Biochemist: The target is the rod shape-determining protein MreB from Halopseudomonas, possibly just one domain: MLKSFFEEKLYVRVGVNQFEIDNLSTGKSTIVTAADPFTTRRLLVGEFSSAESQLRDGIRRAQKPGLFRRSPAVVIHPLDMIEDGLCQVESRLFMELAAGAGAHRFVLWTGSRLSPRQALEKLDQV

The starting design is a 64-residue minibinder: SIEEELEELLEFQLRMARRHRRRRRGGNGVRELDKDELPPEDQAELDQRLNEFLRRIREARREQ

The two are predicted to dock like this:
């Protein structure tokens, strides 16, 4: 598994029409409240293009400014609409969301909220 | 629409998984199956449809 030495590492939590993005490399937190709602009745990210575009913008805001912004590694963690766990369609949708929003490495997490250290550990395993 | 396609895929998966669990429980045993387990043919159909859907998403992204 190839890892970038200069990648930023982000912890993205997905809520109803919201992303919370913690930059694990800098400690900065960014909240995206969706101007274009993406949560539908049956799917947390049902309006996929809207969710993807707004997450991409949020990730850009969460990363360090500068000339050498690199594709980040992302833990993506849905917090809502997971009471019965995720099915295969939902799992692949979140993985595609992370990829489409700019992550070159990502891990889907559905358990309890992670500490920054735990989130870093999840990323070291991919 | 993309939303409609997603709902159809989701409904397909959930319906097939529920039917599979009922058939397996309808035997003589009560052993909990993975709620997402599908028969091989249904799993293959899901994979094909989901991969095609994701391909369309990736194509649309490039045309932005």
């Amino acid at each position: 598994m190839l890892k970038s030495f200069f990648e930023e590492k982000l912890y993205v939590r997905v809520g109803v029409n919201q992303f919370e993005i913690d930059n694990l490399s800098t400690g900065k937190s960014t909240i995206v409240t969706a101007a274009d709602p993406f949560t539908t009745r049956r799917l947390l990210v049902g309006e996929f293009s809207s969710a993807e575009s707004q997450l991409r913008d949020g990730i850009r805001r969460a990363q360090k400014p500068g000339l050498f912004r690199r594709s980040p590694a992302v833990v993506i963690h849905p917090l809502d609409m997971i009471e019965d766990g995720l099915c295969q369609v939902e799992s692949r949708l979140f993985m595609e969301l992370a990829a489409g929003a700019g992550a070159h490495r990502f891990v889907l997490w559905t358990g309890s909220r992670l500490s920054p250290r735990q989130a870093l550990e999840k990323l070291d395993q991919v | 629409s993309i939303e409609e396609e997603l709902e159809e895929l989701l409904e397909f998966q959930l319906r097939m998984a529920r039917r599979h669990r009922r058939r397996r429980r309808g035997g003589n045993g009560v052993r909990e199956l993975d709620k997402d387990e599908l028969p091989p043919e249904d799993q293959a159909e899901l994979d094909q449809r989901l991969n095609e859907f994701l391909r369309r998403i990736r194509e649309a992204r490039r045309e932005q």

How does it sit?

Structural biologist: Every structure and binding outcome here is computed by a prediction model, not measured. The binder has two helices joined by a loop. On the first, Leu6 and Leu10 touch target Leu43, while Gln13 meets target Cys87, Gln88 and Val89. The second runs along target Gln88, Arg92, Glu96 and Phe48.

Biochemist: Taking the best design so far as the parent sequence each time, would I miss a better binder by dropping E3N/K35H/I57K?

Structural biologist: No, predicted binding falls sharply, with no reliable pose. Binder Glu3 sat near like-charged target Glu47, Lys35 hydrogen-bonded to target Asp84's backbone, and Ile57 packed against target Phe48. Putting lysine against that ring may be costly.

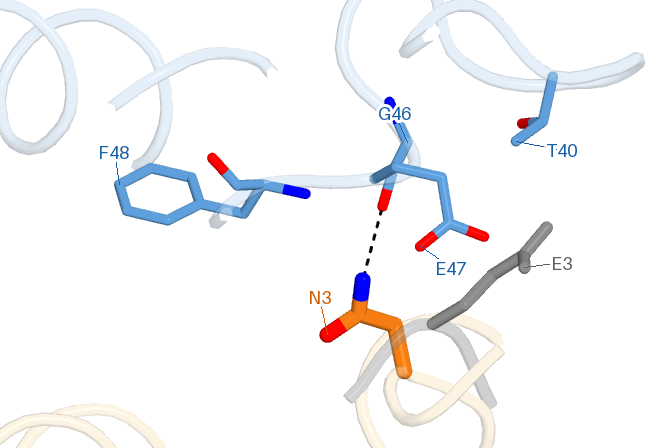
E3N near target Thr40, Gly46, Glu47 and Phe48, with the old side chain gray, the new orange and target residues blue. Each close-up shows one of several predicted models, with close polar atoms joined by dashes; the description keeps to bonds found in a majority of the models.

Biochemist: Is L14F/D47L a gain or a loss?

Structural biologist: A predicted loss. Binder Phe14 reaches target Arg42, whereas leucine grazed target Cys87, and position 47 still only brushes target Gln88. Binder Gln13 loses its hold on Gln88, which may outweigh the new packing.

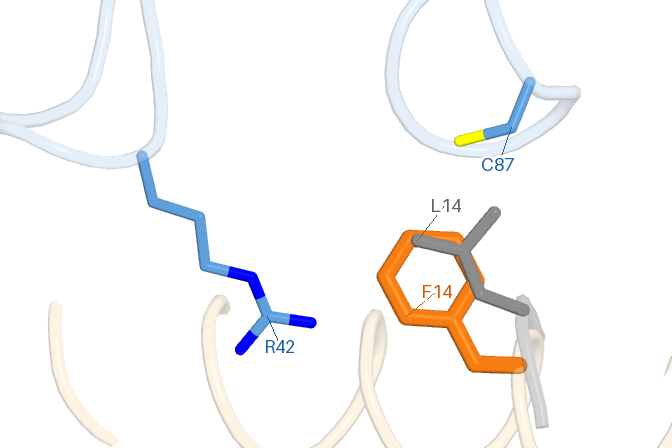
L14F with target Arg42 and Cys87.

Biochemist: Better, worse or tie for L9D/L38V/R58E?

Structural biologist: Far worse in the model, which finds no convincing placement. Both binder leucines made only glancing contact, but Arg58 formed a salt bridge with target Glu96, which glutamate would probably repel.

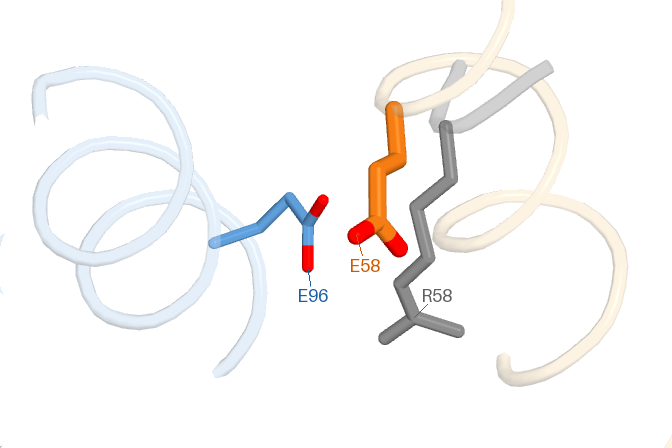
R58E overlaid on the parent's pose, with target Glu96.

Biochemist: Does L10T/L38V/F53G improve affinity?

Structural biologist: No, predicted affinity is much poorer and the pose uncertain. Binder Leu10 packed against target Leu43, while Leu38 and Phe53 skimmed target Gln88 and Leu93, respectively. All three edits remove hydrophobic bulk, and glycine may also weaken the second helix.

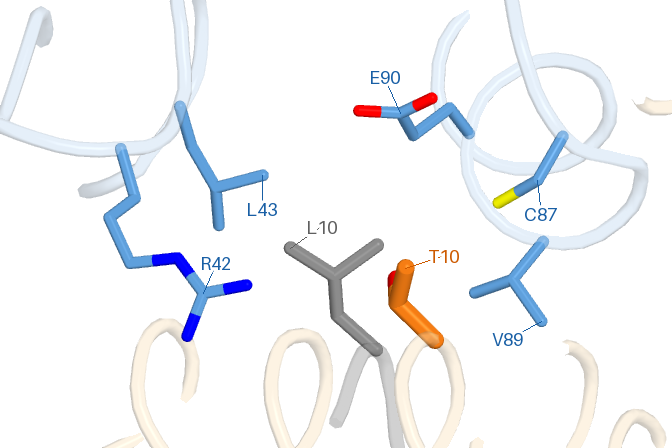
L10T among target Arg42, Leu43, Cys87, Val89 and Glu90.

Biochemist: Would K35R/D47F/R61Q leave binding unaffected?

Structural biologist: No, it is expected to drop steeply, with no dependable pose. Binder Arg61 paired with target Glu52 and Glu96, salt bridges that glutamine cannot make. The edits at 35 and 47, near target Asp84 and Gln88, could also contribute.

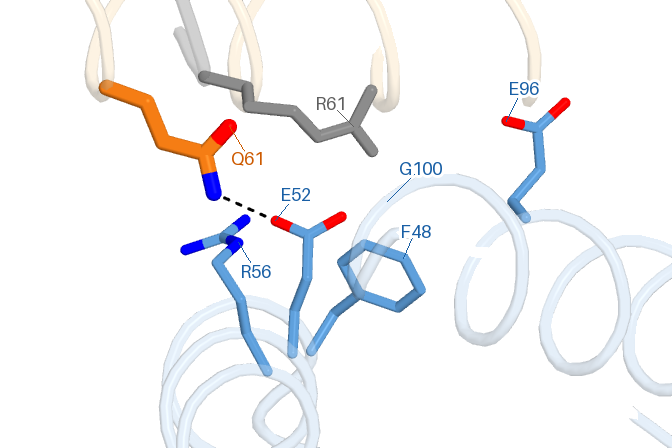
R61Q with target Phe48, Glu52, Arg56, Glu96 and Gly100.

Biochemist: Gain, loss or no change from E3A/L46G/F53R?

Structural biologist: A large predicted loss, without a credible pose. Alanine removes the like charge near target Glu47, but glycine strips away binder Leu46's packing on target Gln88, and arginine brings charge toward hydrophobic target Leu93.

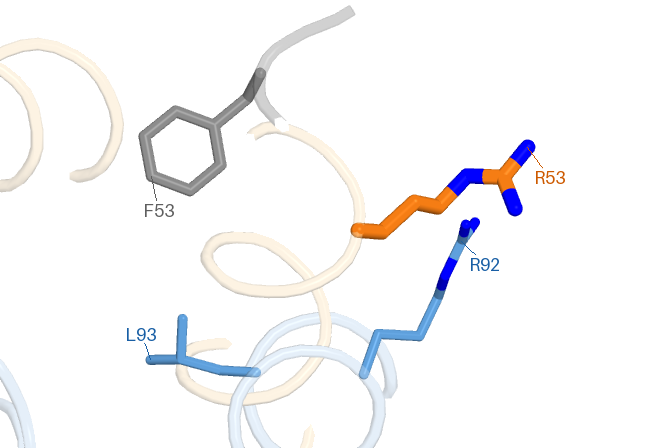
F53R overlaid on the parent's pose, with target Arg92 and Leu93.

Biochemist: Would dropping L9E/R58H cost me a better binder?

Structural biologist: No, modelled binding declines greatly and the placement is unresolved. Binder Leu9 lay at the edge of target Val89, a plausibly poor setting for an acid. Mostly neutral histidine is also unlikely to replace Arg58's salt bridge to target Glu96.

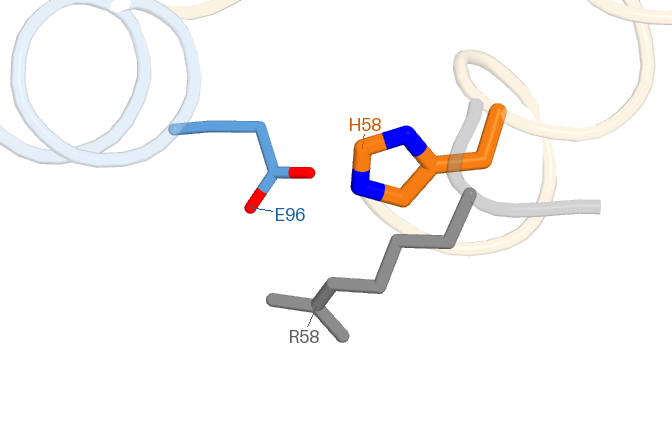
R58H overlaid on the parent's pose, with target Glu96.

Biochemist: Do you see E3R/E32P/L54V as a gain or a loss?

Structural biologist: A predicted gain, making this mutant the parent sequence. Binder Arg3 turns repulsion from target Glu47 into a salt bridge. Val54 keeps leucine's contact with target Glu96 and adds target Arg92, while position 32 stays off the interface. Some contacts go, including binder Arg61's bridge to Glu96. Charge reversal is an attractive explanation, though it isn't isolated.

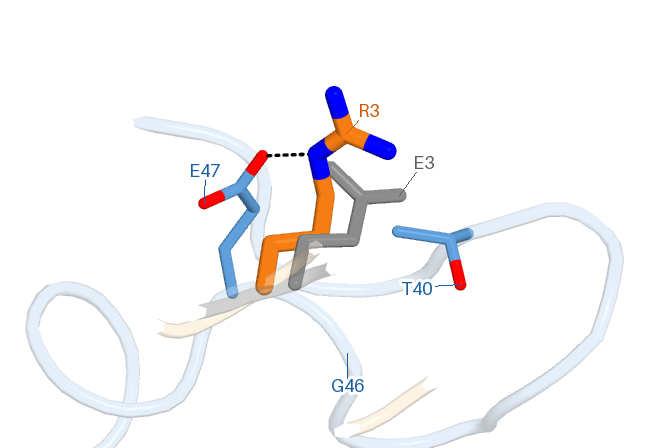
E3R with target Thr40, Gly46 and Glu47.

Biochemist: How would you tag L10F/L50Q/R58Y: better, worse or tie?

Structural biologist: Far worse by prediction, with no trustworthy pose. Phenylalanine may crowd binder Leu10's place against target Leu43. Glutamine makes Leu50's contact with target Val89 and Arg92 polar, and tyrosine removes the charge facing target Glu96.

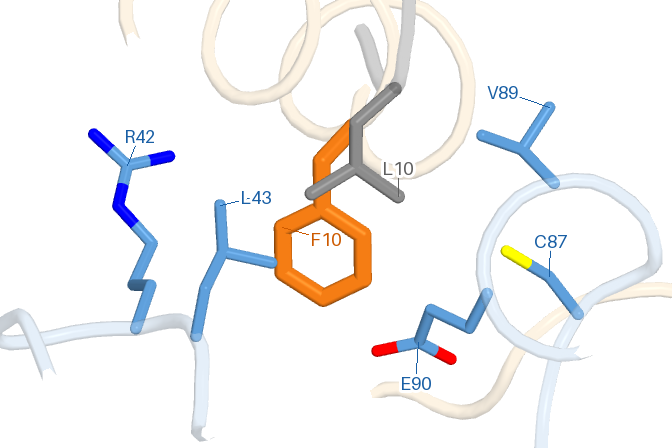
L10F among target Arg42, Leu43, Cys87, Val89 and Glu90.

Biochemist: Does L9N/L50K bind more tightly than the parent sequence?

Structural biologist: No, computed affinity is far poorer, and no pose is convincing. Both binder leucines packed against target Val89. Polar replacements probably suit it badly, and Lys50 could repel target Arg92.

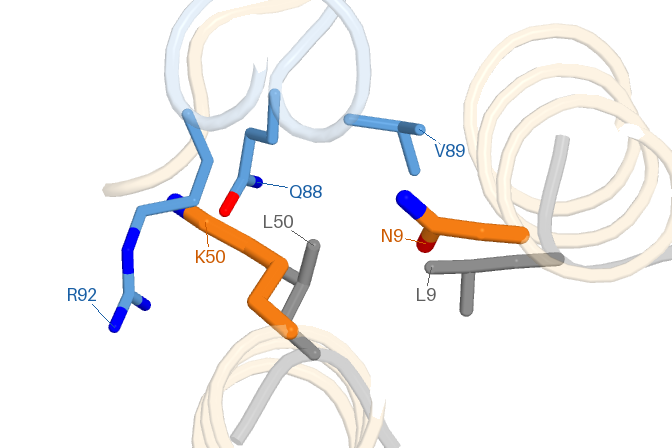
L50K and L9N overlaid on the parent's pose, with target Gln88, Val89 and Arg92.

Biochemist: Is binding unaffected by D34H/L38K?

Structural biologist: Essentially, the model says, so the parent sequence stays. Binder position 34 has no lasting target contact before or after, and Lys38 gives up only a light touch on target Gln88.

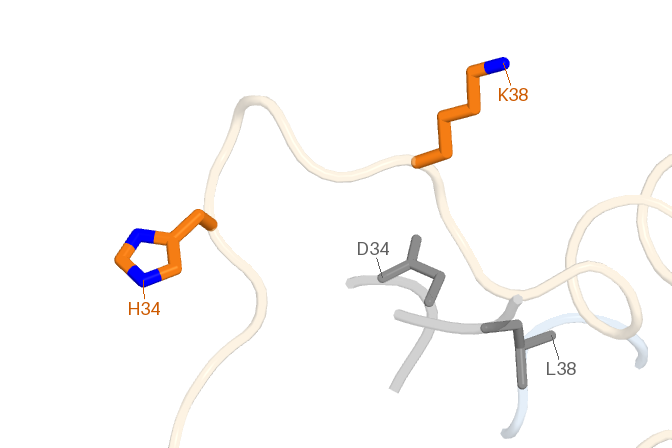
D34H and L38K, with the old binder overlaid on the new pose and no target residue close enough to draw.

Biochemist: Gain, loss or no change with L46S/L50M/R58H?

Structural biologist: A predicted loss. Binder Ser46 only grazes target Gln88, where leucine packed, and His58 trades the salt bridge to target Glu96 for a hydrogen bond. Met50 keeps leucine's contacts and adds Gln88, and binder Arg61 regains its bridge to Glu96, apparently without compensating.

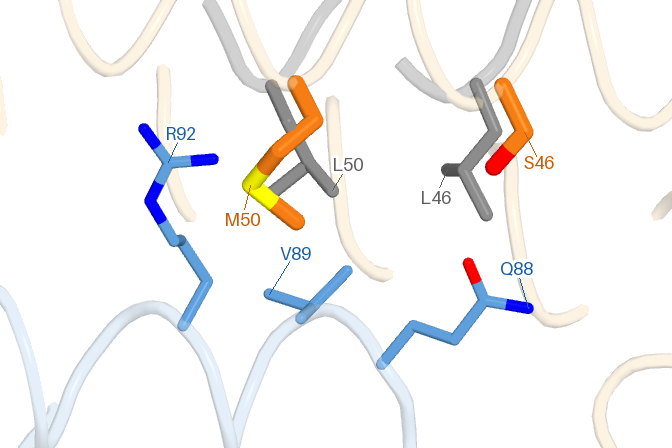
L50M and L46S with target Gln88, Val89 and Arg92.

Biochemist: I'm tempted to drop E11D/Q13Y/M16A. Would I miss a better binder?

Structural biologist: Yes, it is predicted to bind better and becomes the parent sequence. Binder Asp11 retains the salt bridge to target Arg42, and position 16 remains out of contact. Tyr13 covers target Cys87, Gln88 and Val89 without glutamine's backbone hydrogen bonds. Its broader surface may help, but the contacts don't settle that.

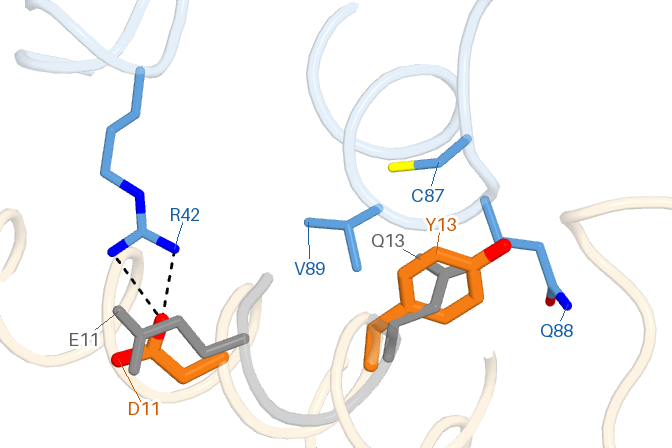
Q13Y and E11D with target Arg42, Cys87, Gln88 and Val89.

Biochemist: Is L33V/K35R a gain or a loss, in your view?

Structural biologist: A wash in the prediction, so neither edit is kept. Binder position 33 makes no persistent contact either way. In this parent, Lys35 touches target Leu86 and bonds to the backbone of target Asp84 and Gly85. Arginine loses all that, suggesting these contacts are dispensable.

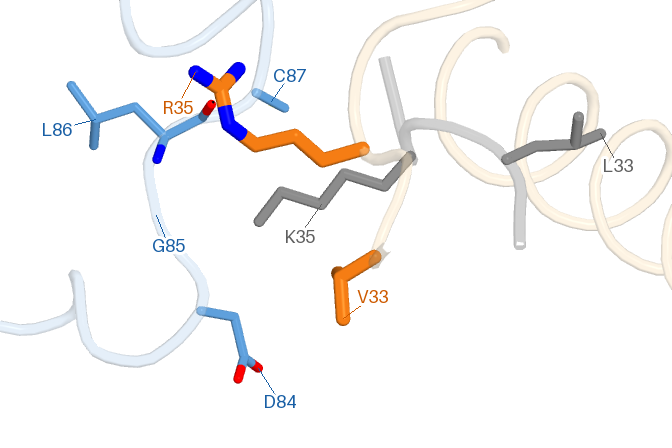
K35R and L33V with target Asp84, Gly85, Leu86 and Cys87.

Biochemist: Better, worse or tie for Y13A/D36S/L46H?

Structural biologist: Worse, as modelled, and the binder shifts. Its Ala13 and Ser36 both lose contact with target Cys87 and Gln88, and Ala13 also leaves target Val89. His46 still packs on Gln88, but binder Gln43's hydrogen bond there disappears. Uncovering this patch is the likely cost.

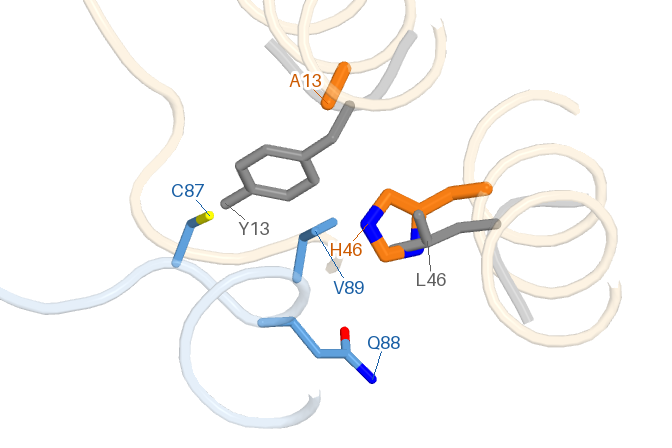
L46H and Y13A with target Cys87, Gln88 and Val89.

Biochemist: Does F12W/E52A give better affinity?

Structural biologist: Yes, predicted affinity improves, and this becomes the parent sequence. Neither binder position holds a target contact before or after, so the effect seems indirect. Binder Leu10 gains packing on target Val89, while Tyr13 and Arg31 gain hydrogen bonds to the backbone of target Gln88 and Gly85, respectively.

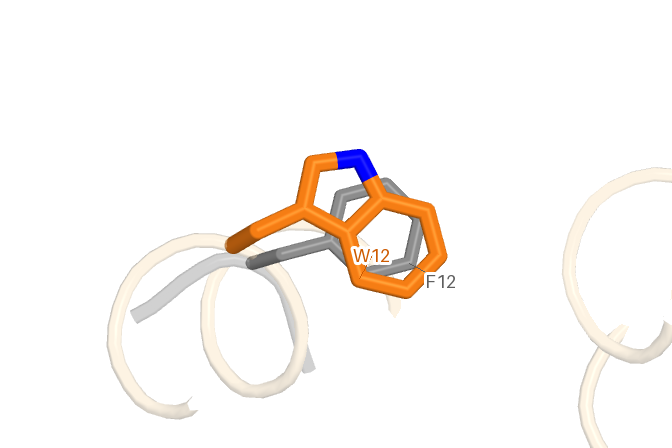
F12W, with no target residue close enough to draw.

Biochemist: Would D34P/L50I leave binding as it is?

Structural biologist: No, it is expected to drop. Binder Asp34, unengaged earlier, now lies along target Leu86 to Gln88, hydrogen-bonding to Leu86's backbone and to target Ser91. Proline, lacking both a backbone NH and a polar side chain, merely brushes target Cys87. Ile50 packs on target Arg92 as leucine did, so proline is the likelier cause.

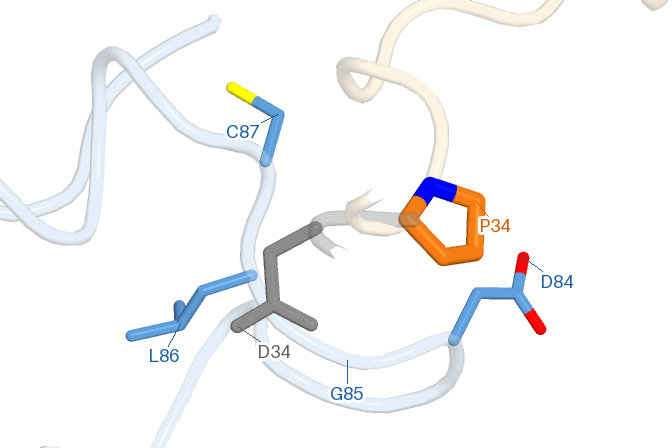
D34P, with the old binder overlaid on the new pose, beside target Asp84, Gly85, Leu86 and Cys87.

Biochemist: Which design comes out best overall?

Structural biologist: The one carrying E3R/E11D/F12W/Q13Y/M16A/E32P/E52A/L54V, predicted to bind far better than the start, with a confident interface: SIREELEELLDWYLRAARRHRRRRRGGNGVRPLDKDELPPEDQAELDQRLNAFVRRIREARREQ

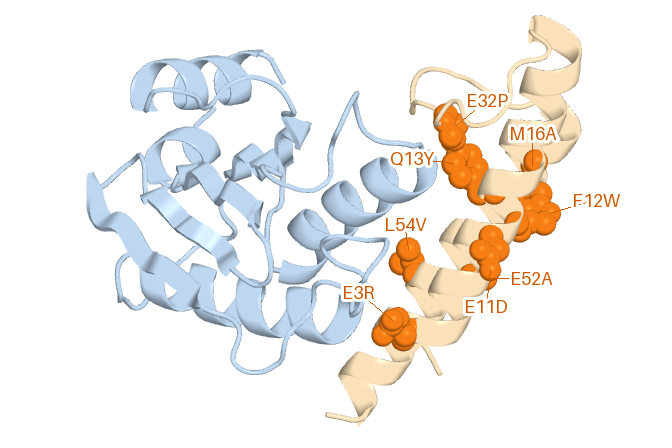
The final complex, with the target pale blue, the binder pale orange and side chains changed from the start as orange spheres.

Biochemist: So what does this target want from a binder?

Structural biologist: Edits always came in groups, so individual preferences are inferences. The predictions favor complementary charges: binder Arg3 for target Glu47, acids at 7 and 11 for target Arg42, Arg61 for target Glu52, and Arg58 retained near target Glu96.

They also favor hydrophobic cover: binder Leu6 and Leu10 on target Leu43, Phe53 and Ile57 on target Phe48, and Leu46, Leu50 and Val54 along target Gln88, Arg92 and Glu96. Around target Gly85 to Ser91, they favor tyrosine at binder position 13, with hydrogen bonds from Arg31, Asp34, Asp36 and Gln43.

They argue against polar or charged replacements at binder positions 9, 50, 53 and 57, resizing Leu10, shrinking Tyr13 or Leu46, removing the charge at 58 or 61, and proline at 34 once that loop engages the target.